The target is a reverse transcriptase from the 50 kb inversion clade, possibly just one domain of it.

Target sequence: MTDLGNLSYFLGMEFTHTSAGLLMHQSKYAKELLKRFNMSSCNPVSNQVETNLKLTCDEDGESVDATKFKQIVGSLRFLCNTRPDLIFGLGLVSRFMCNPKKSHMLAAKRLLRYVQGTTDYGVLFPTKSQKS

The binder is a three-helix miniprotein of 84 residues.

Starting binder sequence: QNRPRLIPVNPYNNAMKLRVVASIARMMQKYGIGSEEDQKVFAKALKLASKDEDELTDKDWDEVNKLWEIIADILIKFVSKLQQ

Computed backbone of the complex, before any changes:
Amino acid sequence: MTDLGNLSYFLGMEFTHTSAGLLMHQSKYAKELLKRFNMSSCNPVSNQVETNLKLTCDEDGESVDATKFKQIVGSLRFLCNTRPDLIFGLGLVSRFMCNPKKSHMLAAKRLLRYVQGTTDYGVLFPTKSQKS
Amino acid sequence: QNRPRLIPVNPYNNAMKLRVVASIARMMQKYGIGSEEDQKVFAKALKLASKDEDELTDKDWDEVNKLWEIIADILIKFVSKLQQ
């Protein structure tokens, strides 16, 4: 049984040949993720985490929908398979999954805004240059 | 100045390399992709990835660099085979 379409979505992985080599990415998954959380048309950001951001428990902060927060974090975790640049920021927000506050949700949504501007990013395996 | 194209976010240090190769290894192992020898390589990568970074020796980090090259070659061959 040969199914190129099935292999193209090998655990949601995509492989694109470029002039620089083979790019392993999850562009389709990233776009579906953004659509799921209604962020396909958001304003992107260039950094995963705001400069000098320090997340605390935010005891007095407004509570937010914990189910949605967990869904965002879980969806982003799967994207980390091809996006090592997301690992640090996701780690910061993941500490607050029991009782997320508005500040934590804003940080998670900033990660989504970063993804919106970078859906075609991935890990490049360079074409090995031939010794001329 | 040209517009940005596909932008690689490749690991720039060994810890990030280990996370990427472990991701590939986990995927390949789960679906039984590759030879029996390849599966041993995947298992080694996953074993290293299970350790805290503080527990990895200089020799372990040298191994991560080797695993990066080996697993990349396995992946490229697999993808090339799909396109025949």

The site combines the target's strands, around Phe15, Leu22, Met24 and Val123 to Phe125, with helix residues such as Phe10, Asn81 and Pro84. Much of it is greasy, but Asp85, Asp120 and Lys128 add charge. In the starting design, binder loop residues 6 to 10 run along target residues 120 to 124, while helices 1 and 3 cover the phenylalanines. Binder Glu69 forms a salt bridge with target Lys128.

Every structure and every effect below comes from a prediction model, not an experiment, and real binding may differ. Each mutant is compared with the parent, the best-ranked design so far, and replaces it only by ranking higher.

## Mutant 1: positions 10 and 31

The mutations are asparagine 10 to valine, in the loop, and tyrosine 31 to phenylalanine, at the end of helix 1. Predicted binding is essentially unchanged, so the parent stays. Asn10 packs against target Val123 and Leu124 and its side chain hydrogen-bonds to the Leu124 backbone; Val10 keeps only a slight touch on Leu124. Phe31 retains target Leu11 but loses Phe10. Why these losses cost nothing is not clear from the contacts.

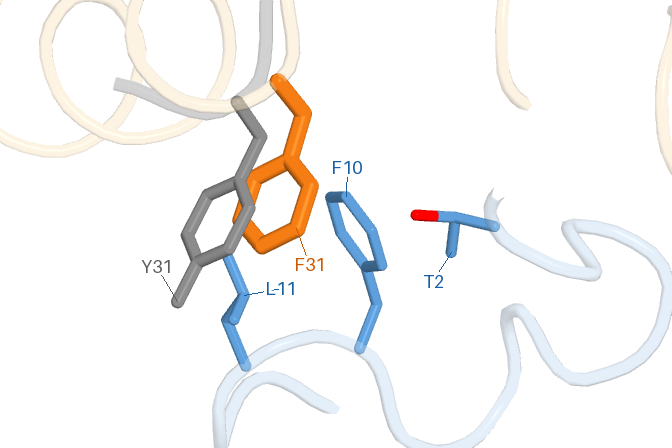
Tyrosine 31 to phenylalanine, with the old side chain gray, the new one orange, and target Thr2, Phe10 and Leu11 blue. Throughout, dashed lines are the polar contacts of just the one model drawn; only those that persist from model to model count as bonds in the text.

## Mutant 2: positions 19 and 79

Arginine 19 to methionine, in helix 1, is paired with valine 79 to methionine, in helix 3. The mutant is predicted to bind worse and is set aside. Met19 still rests on target Ile87, and Met79 keeps Phe15 and Leu22 while adding Leu7. The contacts therefore do not explain the drop, though methionine's greater length may suit position 79 less well than compact valine.

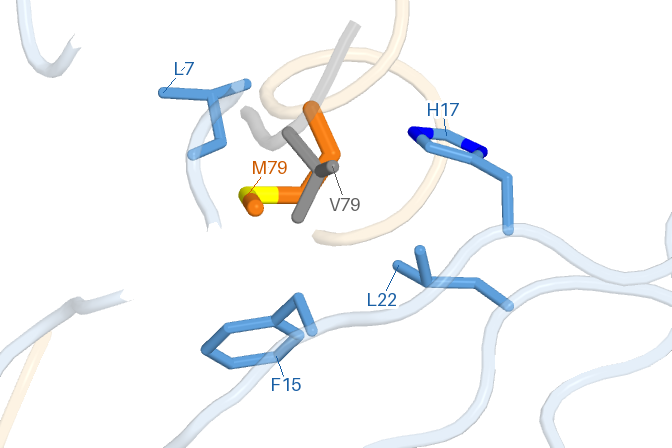
Valine 79 to methionine, beside target Leu7, Phe15, His17 and Leu22.

## Mutant 3: positions 23 and 30

Here serine 23 becomes histidine and lysine 30 becomes tryptophan, both in helix 1. The mutant ranks level with the parent, which is retained. Ser23 hydrogen-bonds to target Asn81; His23 gives up that bond but still packs there and also reaches Met13. Residue 30 has no lasting target contact in either form. The larger histidine may simply offset the lost bond with added packing.

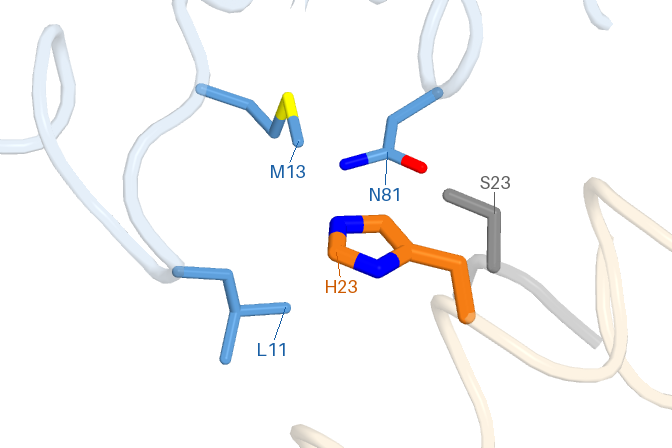
Serine 23 to histidine, near target Leu11, Met13 and Asn81.

## Mutant 4: positions 9 and 75

Valine 9 to histidine changes the loop, and leucine 75 to tryptophan changes helix 3. Together they are computed to be unfavorable, and the parent stands. Val9 packs on target Asp85, Tyr121 and Gly122 and shares a backbone-to-backbone hydrogen bond with Gly122, while Leu75 sits against Phe15 and Phe125. The model does not place the mutant reliably, so its new contacts cannot be read. Tryptophan's bulk is one plausible problem.

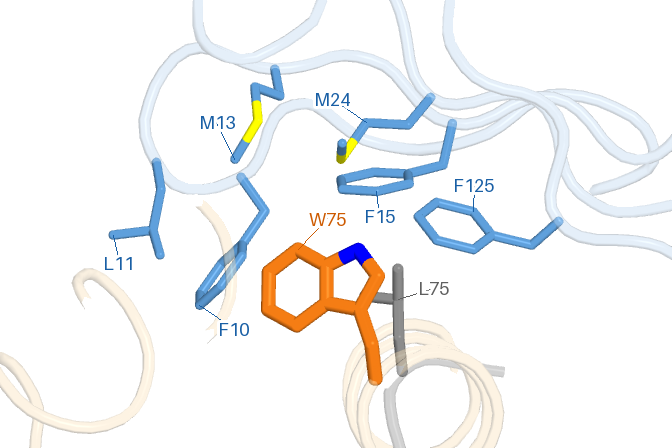
Leucine 75 to tryptophan, with target Phe10, Leu11, Met13, Phe15, Met24 and Phe125.

## Mutant 5: positions 27 and 83

This mutant combines methionine 27 to isoleucine, in helix 1, with glutamine 83 to leucine, near the end of helix 3. It is a poorer predicted binder, and neither mutation is kept. Ile27 holds target Leu11 and Met13 but lets go of Phe10. Leu83 packs on target His17, where Gln83 had made a hydrogen bond; leucine's side chain cannot form one, which may contribute.

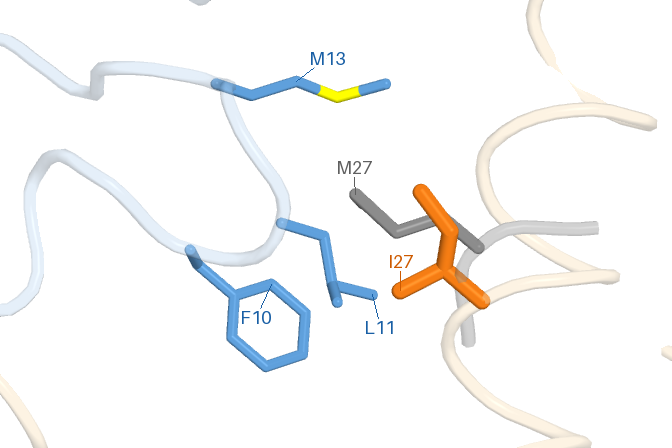
Methionine 27 to isoleucine, facing target Phe10, Leu11 and Met13.

## Mutant 6: positions 16 and 78

Methionine 16 to glutamine falls in helix 1, and phenylalanine 78 to asparagine in helix 3. The pair ranks higher than the parent and becomes the new parent. Gln16 stays on target Pro84 and adds Ile87. Phe78 had made only a glancing contact with Leu7, so its replacement probably costs little. Elsewhere, binder Met27 and Leu82 gain Phe15 and Leu75 gains Leu22, although Ile33 loses Phe10. Which mutation helps more is unresolved.

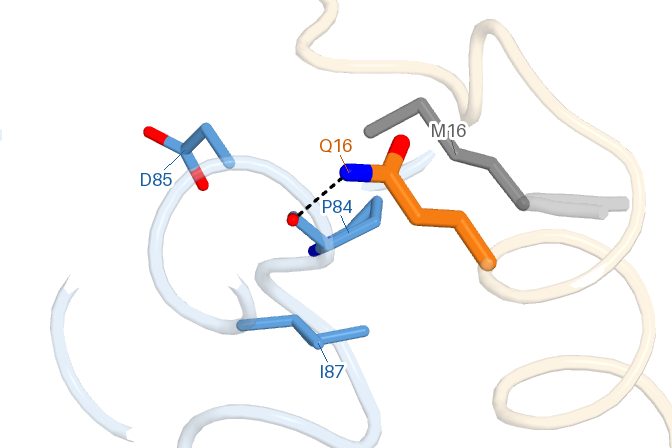
Methionine 16 to glutamine, beside target Pro84, Asp85 and Ile87.

## Mutant 7: positions 10 and 20

The mutations are asparagine 10 to leucine, in the loop, and valine 20 to alanine, in helix 1. Predicted binding is greatly reduced, so the parent remains. In the parent, Asn10 works against target Val123 and Leu124, and Val20 packs on Pro84 and Val123. No trustworthy placement emerges for the mutant. Alanine's smaller side chain may leave Val20's contacts underfilled, but the two effects cannot be separated.

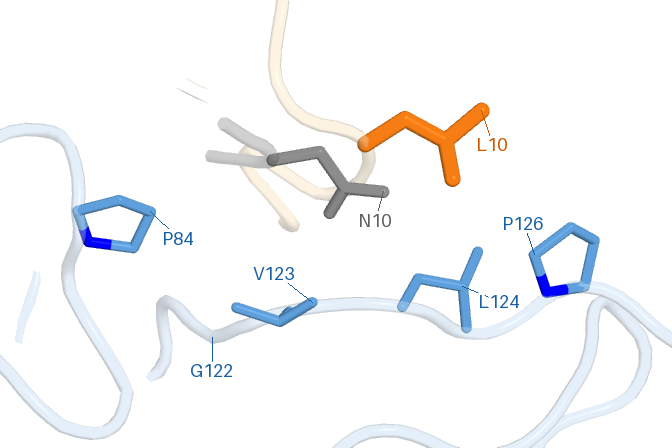
Asparagine 10 to leucine, with target Pro84, Gly122, Val123, Leu124 and Pro126.

## Mutant 8: positions 11, 30 and 79

Proline 11 to isoleucine, in the loop, joins lysine 30 to histidine and valine 79 to methionine, in helices 1 and 3. The mutant is predicted to bind worse, and the parent is unchanged. Ile11 still packs on target Pro84, and residue 30 still lacks a steady partner. Met79 exchanges Phe15 for His17 while keeping Leu22. Hydrogen bonds from binder Asn10 and Arg19 to the target backbone also disappear, a likely part of the cost.

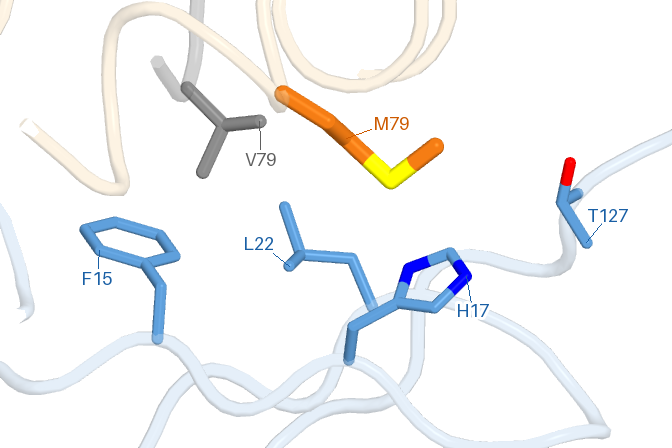
Valine 79 to methionine, near target Phe15, His17, Leu22 and Thr127.

## Mutant 9: positions 27, 73 and 84

Methionine 27 to lysine, in helix 1, accompanies aspartate 73 to lysine, in helix 3, and glutamine 84 to asparagine, at the tail. Predicted binding is about the same, so none is carried forward. Lys27 keeps target Leu11 and Met13 but loses Phe10 and Phe15. Lys73 and Asn84 make no lasting contacts. The binder shifts, bringing its Met28 and Ile33 onto Phe10, which may compensate.

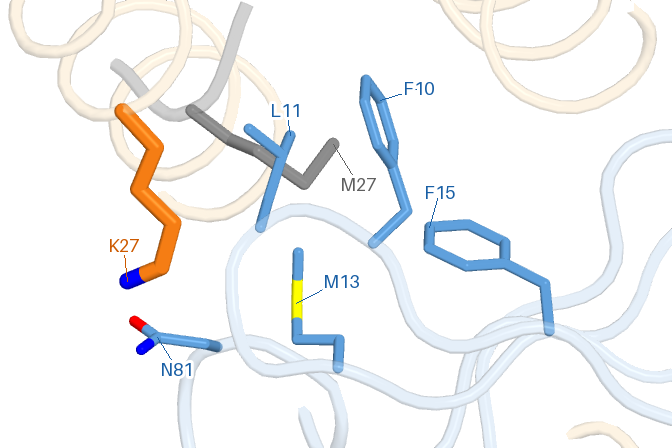
Methionine 27 to lysine, with target Phe10, Leu11, Met13, Phe15 and Asn81.

## Mutant 10: positions 5, 9 and 82

Arginine 5 to isoleucine and valine 9 to tyrosine alter the loop, while leucine 82 to valine alters helix 3. The combination is computed to be unfavorable and is dropped. Ile5 gains target Tyr121, but Tyr9 loses every steady contact Val9 had, including the backbone bond to Gly122. Val82 moves from Phe10 and Phe15 to Leu4 and Gly5. Tyrosine may be too large for valine's place, and the whole binder shifts.

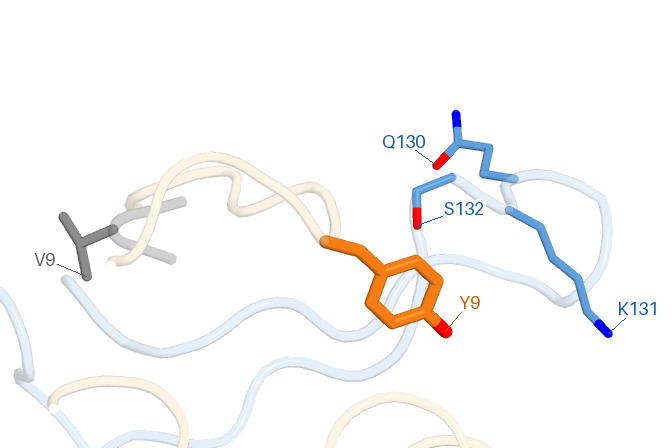
Valine 9 to tyrosine, with the old binder laid onto the new pose and target Gln130, Lys131 and Ser132 shown.

## Mutant 11: positions 19, 23 and 69

Three polar swaps come together: arginine 19 to glutamine and serine 23 to asparagine in helix 1, and glutamate 69 to glutamine in helix 3. The mutant ranks lower, leaving the parent in place. Asn23 gains a hydrogen bond to target Asn81. Against that, Gln19 loses a bond to the Arg77 backbone, and neutral Gln69 cannot keep the salt bridge to Lys128. That lost charge pairing probably hurts.

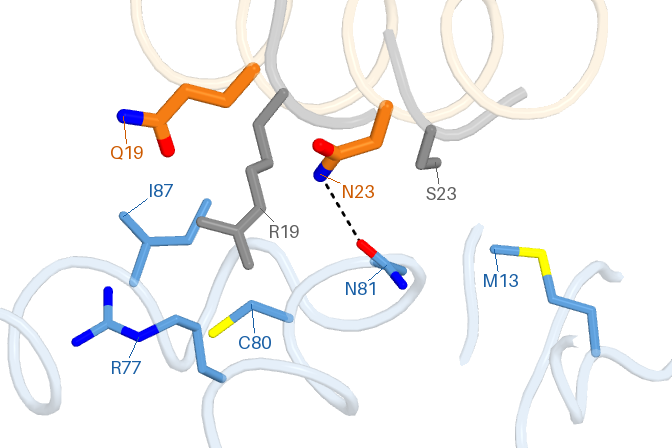
Arginine 19 to glutamine and serine 23 to asparagine, near target Met13, Arg77, Cys80, Asn81 and Ile87.

## Mutant 12: positions 12 and 68

Tyrosine 12 to leucine is in the loop, and tryptophan 68 to tyrosine is in helix 3. The mutant is a better predicted binder, and both mutations enter the parent. Leu12 finds target Pro84, where Tyr12 had no steady partner. Tyr68 gives up Val123 but, still aromatic, stays on Phe125. Binder Val9 also gains Pro84 and Val123, perhaps because the loop sits more snugly. The credit remains shared.

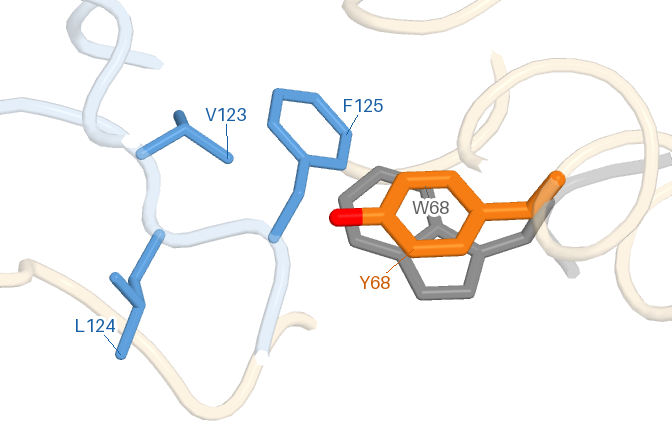
Tryptophan 68 to tyrosine, facing target Val123, Leu124 and Phe125.

## Mutant 13: positions 27, 58 and 72

Methionine 27 to lysine returns, now with aspartate 58 to lysine and alanine 72 to glycine, both in helix 3. Predicted binding is reduced, and the parent holds. Lys27 trades target Phe10 and Phe15 for Leu11 and Met13, and residue 58 contacts nothing steadily. Gly72 has no side chain to press on Phe125, leaving only a faint touch, which may explain part of the loss.

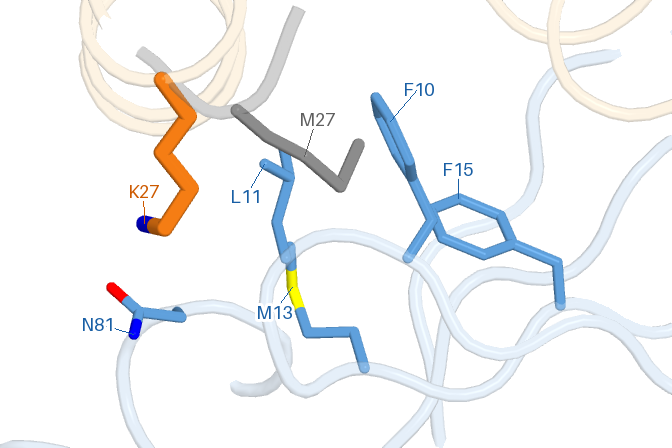
Methionine 27 to lysine in the newer parent, with target Phe10, Leu11, Met13, Phe15 and Asn81.

## Mutant 14: positions 75 and 82

Both mutations lie in helix 3: leucine 75 to phenylalanine and leucine 82 to proline. The result is predicted to bind far worse, so the parent is kept. Leu75 touches target Phe15, Leu22 and Phe125, and Leu82 touches Phe15. The mutant has no dependable pose to compare. Proline generally fits poorly inside a helix, a likely though unisolated source of trouble.

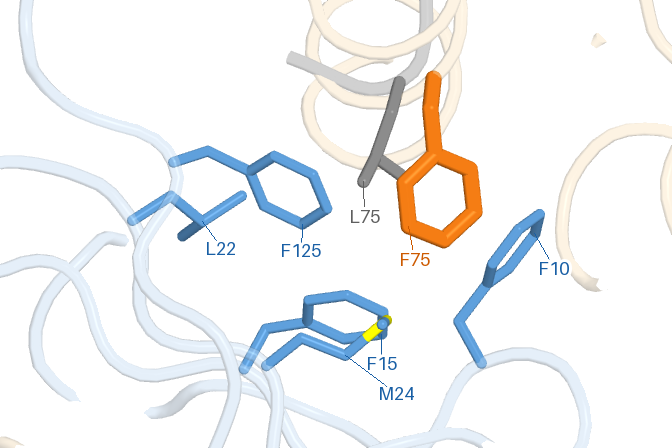
Leucine 75 to phenylalanine, among target Phe10, Phe15, Leu22, Met24 and Phe125.

## Mutant 15: positions 9, 16 and 26

Valine 9 to tyrosine, in the loop, is tested with glutamine 16 to tyrosine and arginine 26 to tryptophan, in helix 1. Predicted binding falls sharply, and nothing is carried forward. Tyr9 again loses all of Val9's steady contacts. Tyr16 packs on target Pro84 and Ile87 but lacks Gln16's bond to the Pro84 backbone. Trp26 reaches Leu7 and Phe10, yet the binder shifts. Tyrosine's size at position 9 is again a plausible cause.

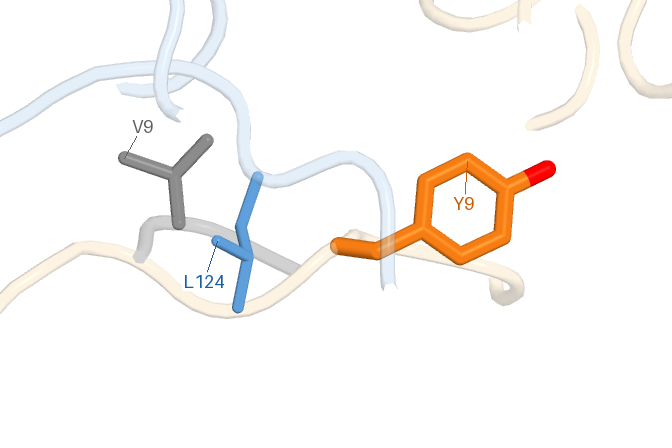
Valine 9 to tyrosine, with the old binder laid onto the new pose beside target Leu124.

## Mutant 16: positions 27, 69 and 72

The mutations are methionine 27 to isoleucine, in helix 1, and glutamate 69 to tyrosine and alanine 72 to leucine, in helix 3. This is a much poorer predicted binder than the parent, which survives. There, Met27 packs on target Phe10 and Phe15, Glu69 pairs with Lys128, and Ala72 lies on Phe125. The mutant's pose is too uncertain to interpret, but tyrosine lacks the negative charge that Lys128 attracts.

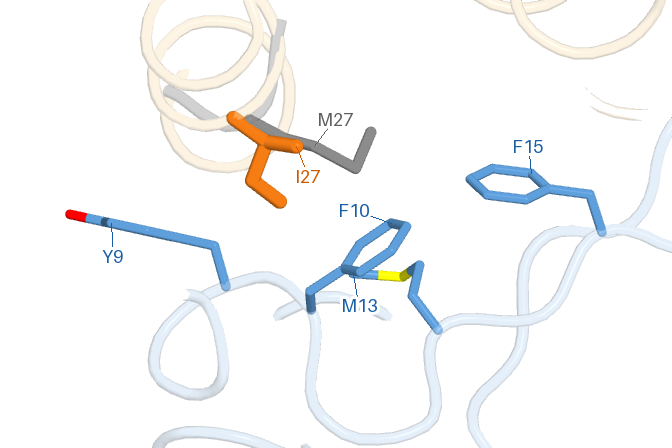
Methionine 27 to isoleucine, laid onto the earlier design's pose with target Tyr9, Phe10, Met13 and Phe15.

## Mutant 17: positions 75 and 83

Leucine 75 to phenylalanine is now joined by glutamine 83 to tyrosine, again in helix 3. The pair is computed to be strongly unfavorable, and the parent stays. Phe75 keeps target Phe15, Leu22 and Phe125, so its contact list shows no fault. Tyr83, however, loses packing on Phe15 and a hydrogen bond to that residue's backbone, merely grazing Asn6 and Leu7. The bulkier side chain may no longer fit there.

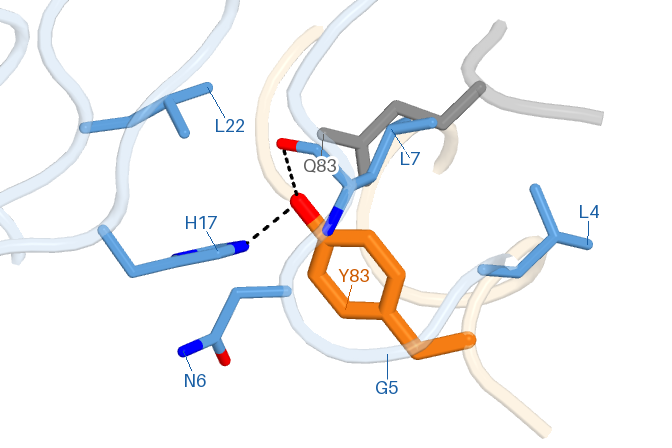
Glutamine 83 to tyrosine, with the old binder laid onto the new pose and target Leu4, Gly5, Asn6, Leu7, His17 and Leu22 shown.

## Mutant 18: positions 23, 76 and 80

Serine 23 to valine, in helix 1, comes with isoleucine 76 to arginine and serine 80 to arginine, in helix 3. The mutant is predicted to bind better and becomes the parent. Val23 still packs on target Asn81, and Arg80 makes no steady contact. Arg76 leaves Leu22 but packs on Phe125 and Lys128 and hydrogen-bonds to the Pro126 backbone. That longer, polar reach may help, though the mutations are not separated.

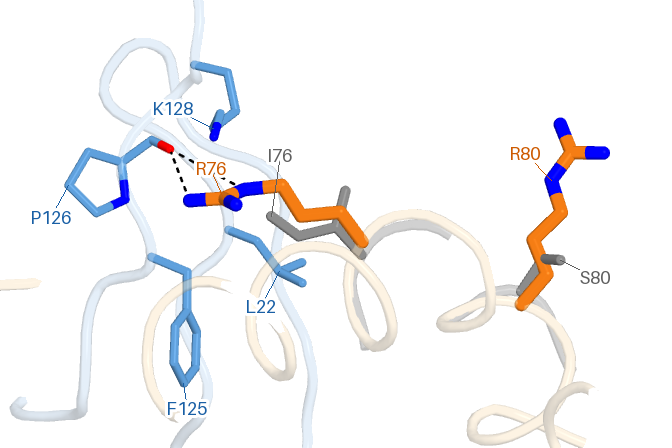
Isoleucine 76 and serine 80, each to arginine, near target Leu22, Phe125, Pro126 and Lys128.

## Mutant 19: positions 10, 44 and 69

Asparagine 10 to leucine, in the loop, is combined with lysine 44 to alanine, in helix 2, and glutamate 69 to aspartate, in helix 3. The mutant ranks lower and is not adopted. Neither position 44 nor position 69 has a steady contact before or after. Leu10 loses target Leu124 and the bond to its backbone. The binder also shifts, and its Leu6 loses Thr16, Leu23 and Asp120, probably the broader cost.

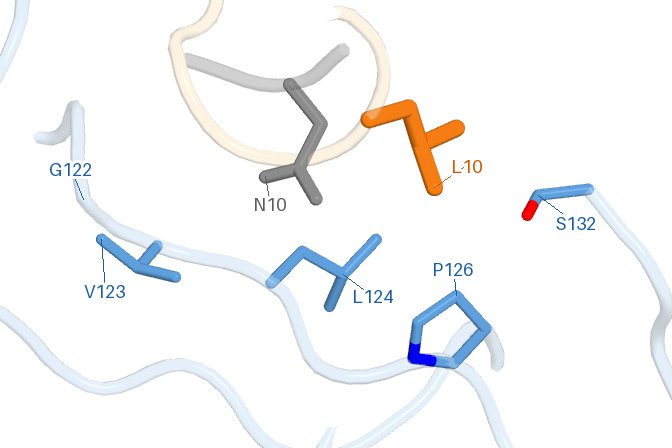
Asparagine 10 to leucine, with target Gly122, Val123, Leu124, Pro126 and Ser132.

## The final design

The best design is therefore mutant 18, which carries the mutations of mutants 6, 12 and 18. It is predicted to bind far better than the starting design, with a confidently modelled interface.

Final binder sequence: QNRPRLIPVNPLNNAQKLRVVAVIARMMQKYGIGSEEDQKVFAKALKLASKDEDELTDKDWDEVNKLYEIIADILRKNVRKLQQ

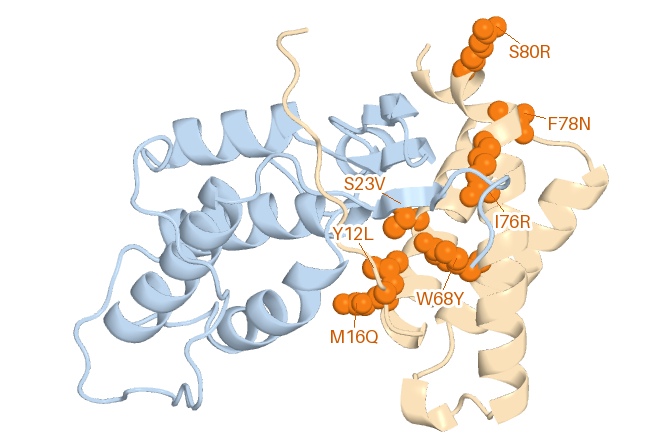
The whole final complex, with the target pale blue, the binder pale orange, and side chains that differ from the start as orange spheres.

## What this target wants from a binder

The predictions favor a compact greasy core. Leu75, Val79 and Leu82 in the binder cover target Phe15, with Leu75 also on Leu22 and Phe125. Larger aromatics at 75, methionine at 79, and valine or proline at 82 all appear in lower-ranked mutants. Met27 serves Phe10 and Phe15; isoleucine there fares poorly, while lysine is neutral once and worse once. Small Ala72 suits Phe125 better than glycine or leucine, as far as combined mutations can show.

In the loop, the predictions favor valine at 9, beside target Asp85, Tyr121 and Gly122; histidine and tyrosine do not replace it well. Asn10 is worth keeping over leucine, though valine is tolerated.

Around the rim, polar side chains have a place: Gln16 by target Pro84, Gln83 bonding to the Phe15 backbone, and Arg76 bonding to the Pro126 backbone. A negative charge near Lys128 also looks useful, supplied first by Glu69 and finally by Asp73. What to avoid is bulk where a small residue already fits, and the loss of several anchors at once. Because every mutant combines mutations, these remain working guides rather than proven rules.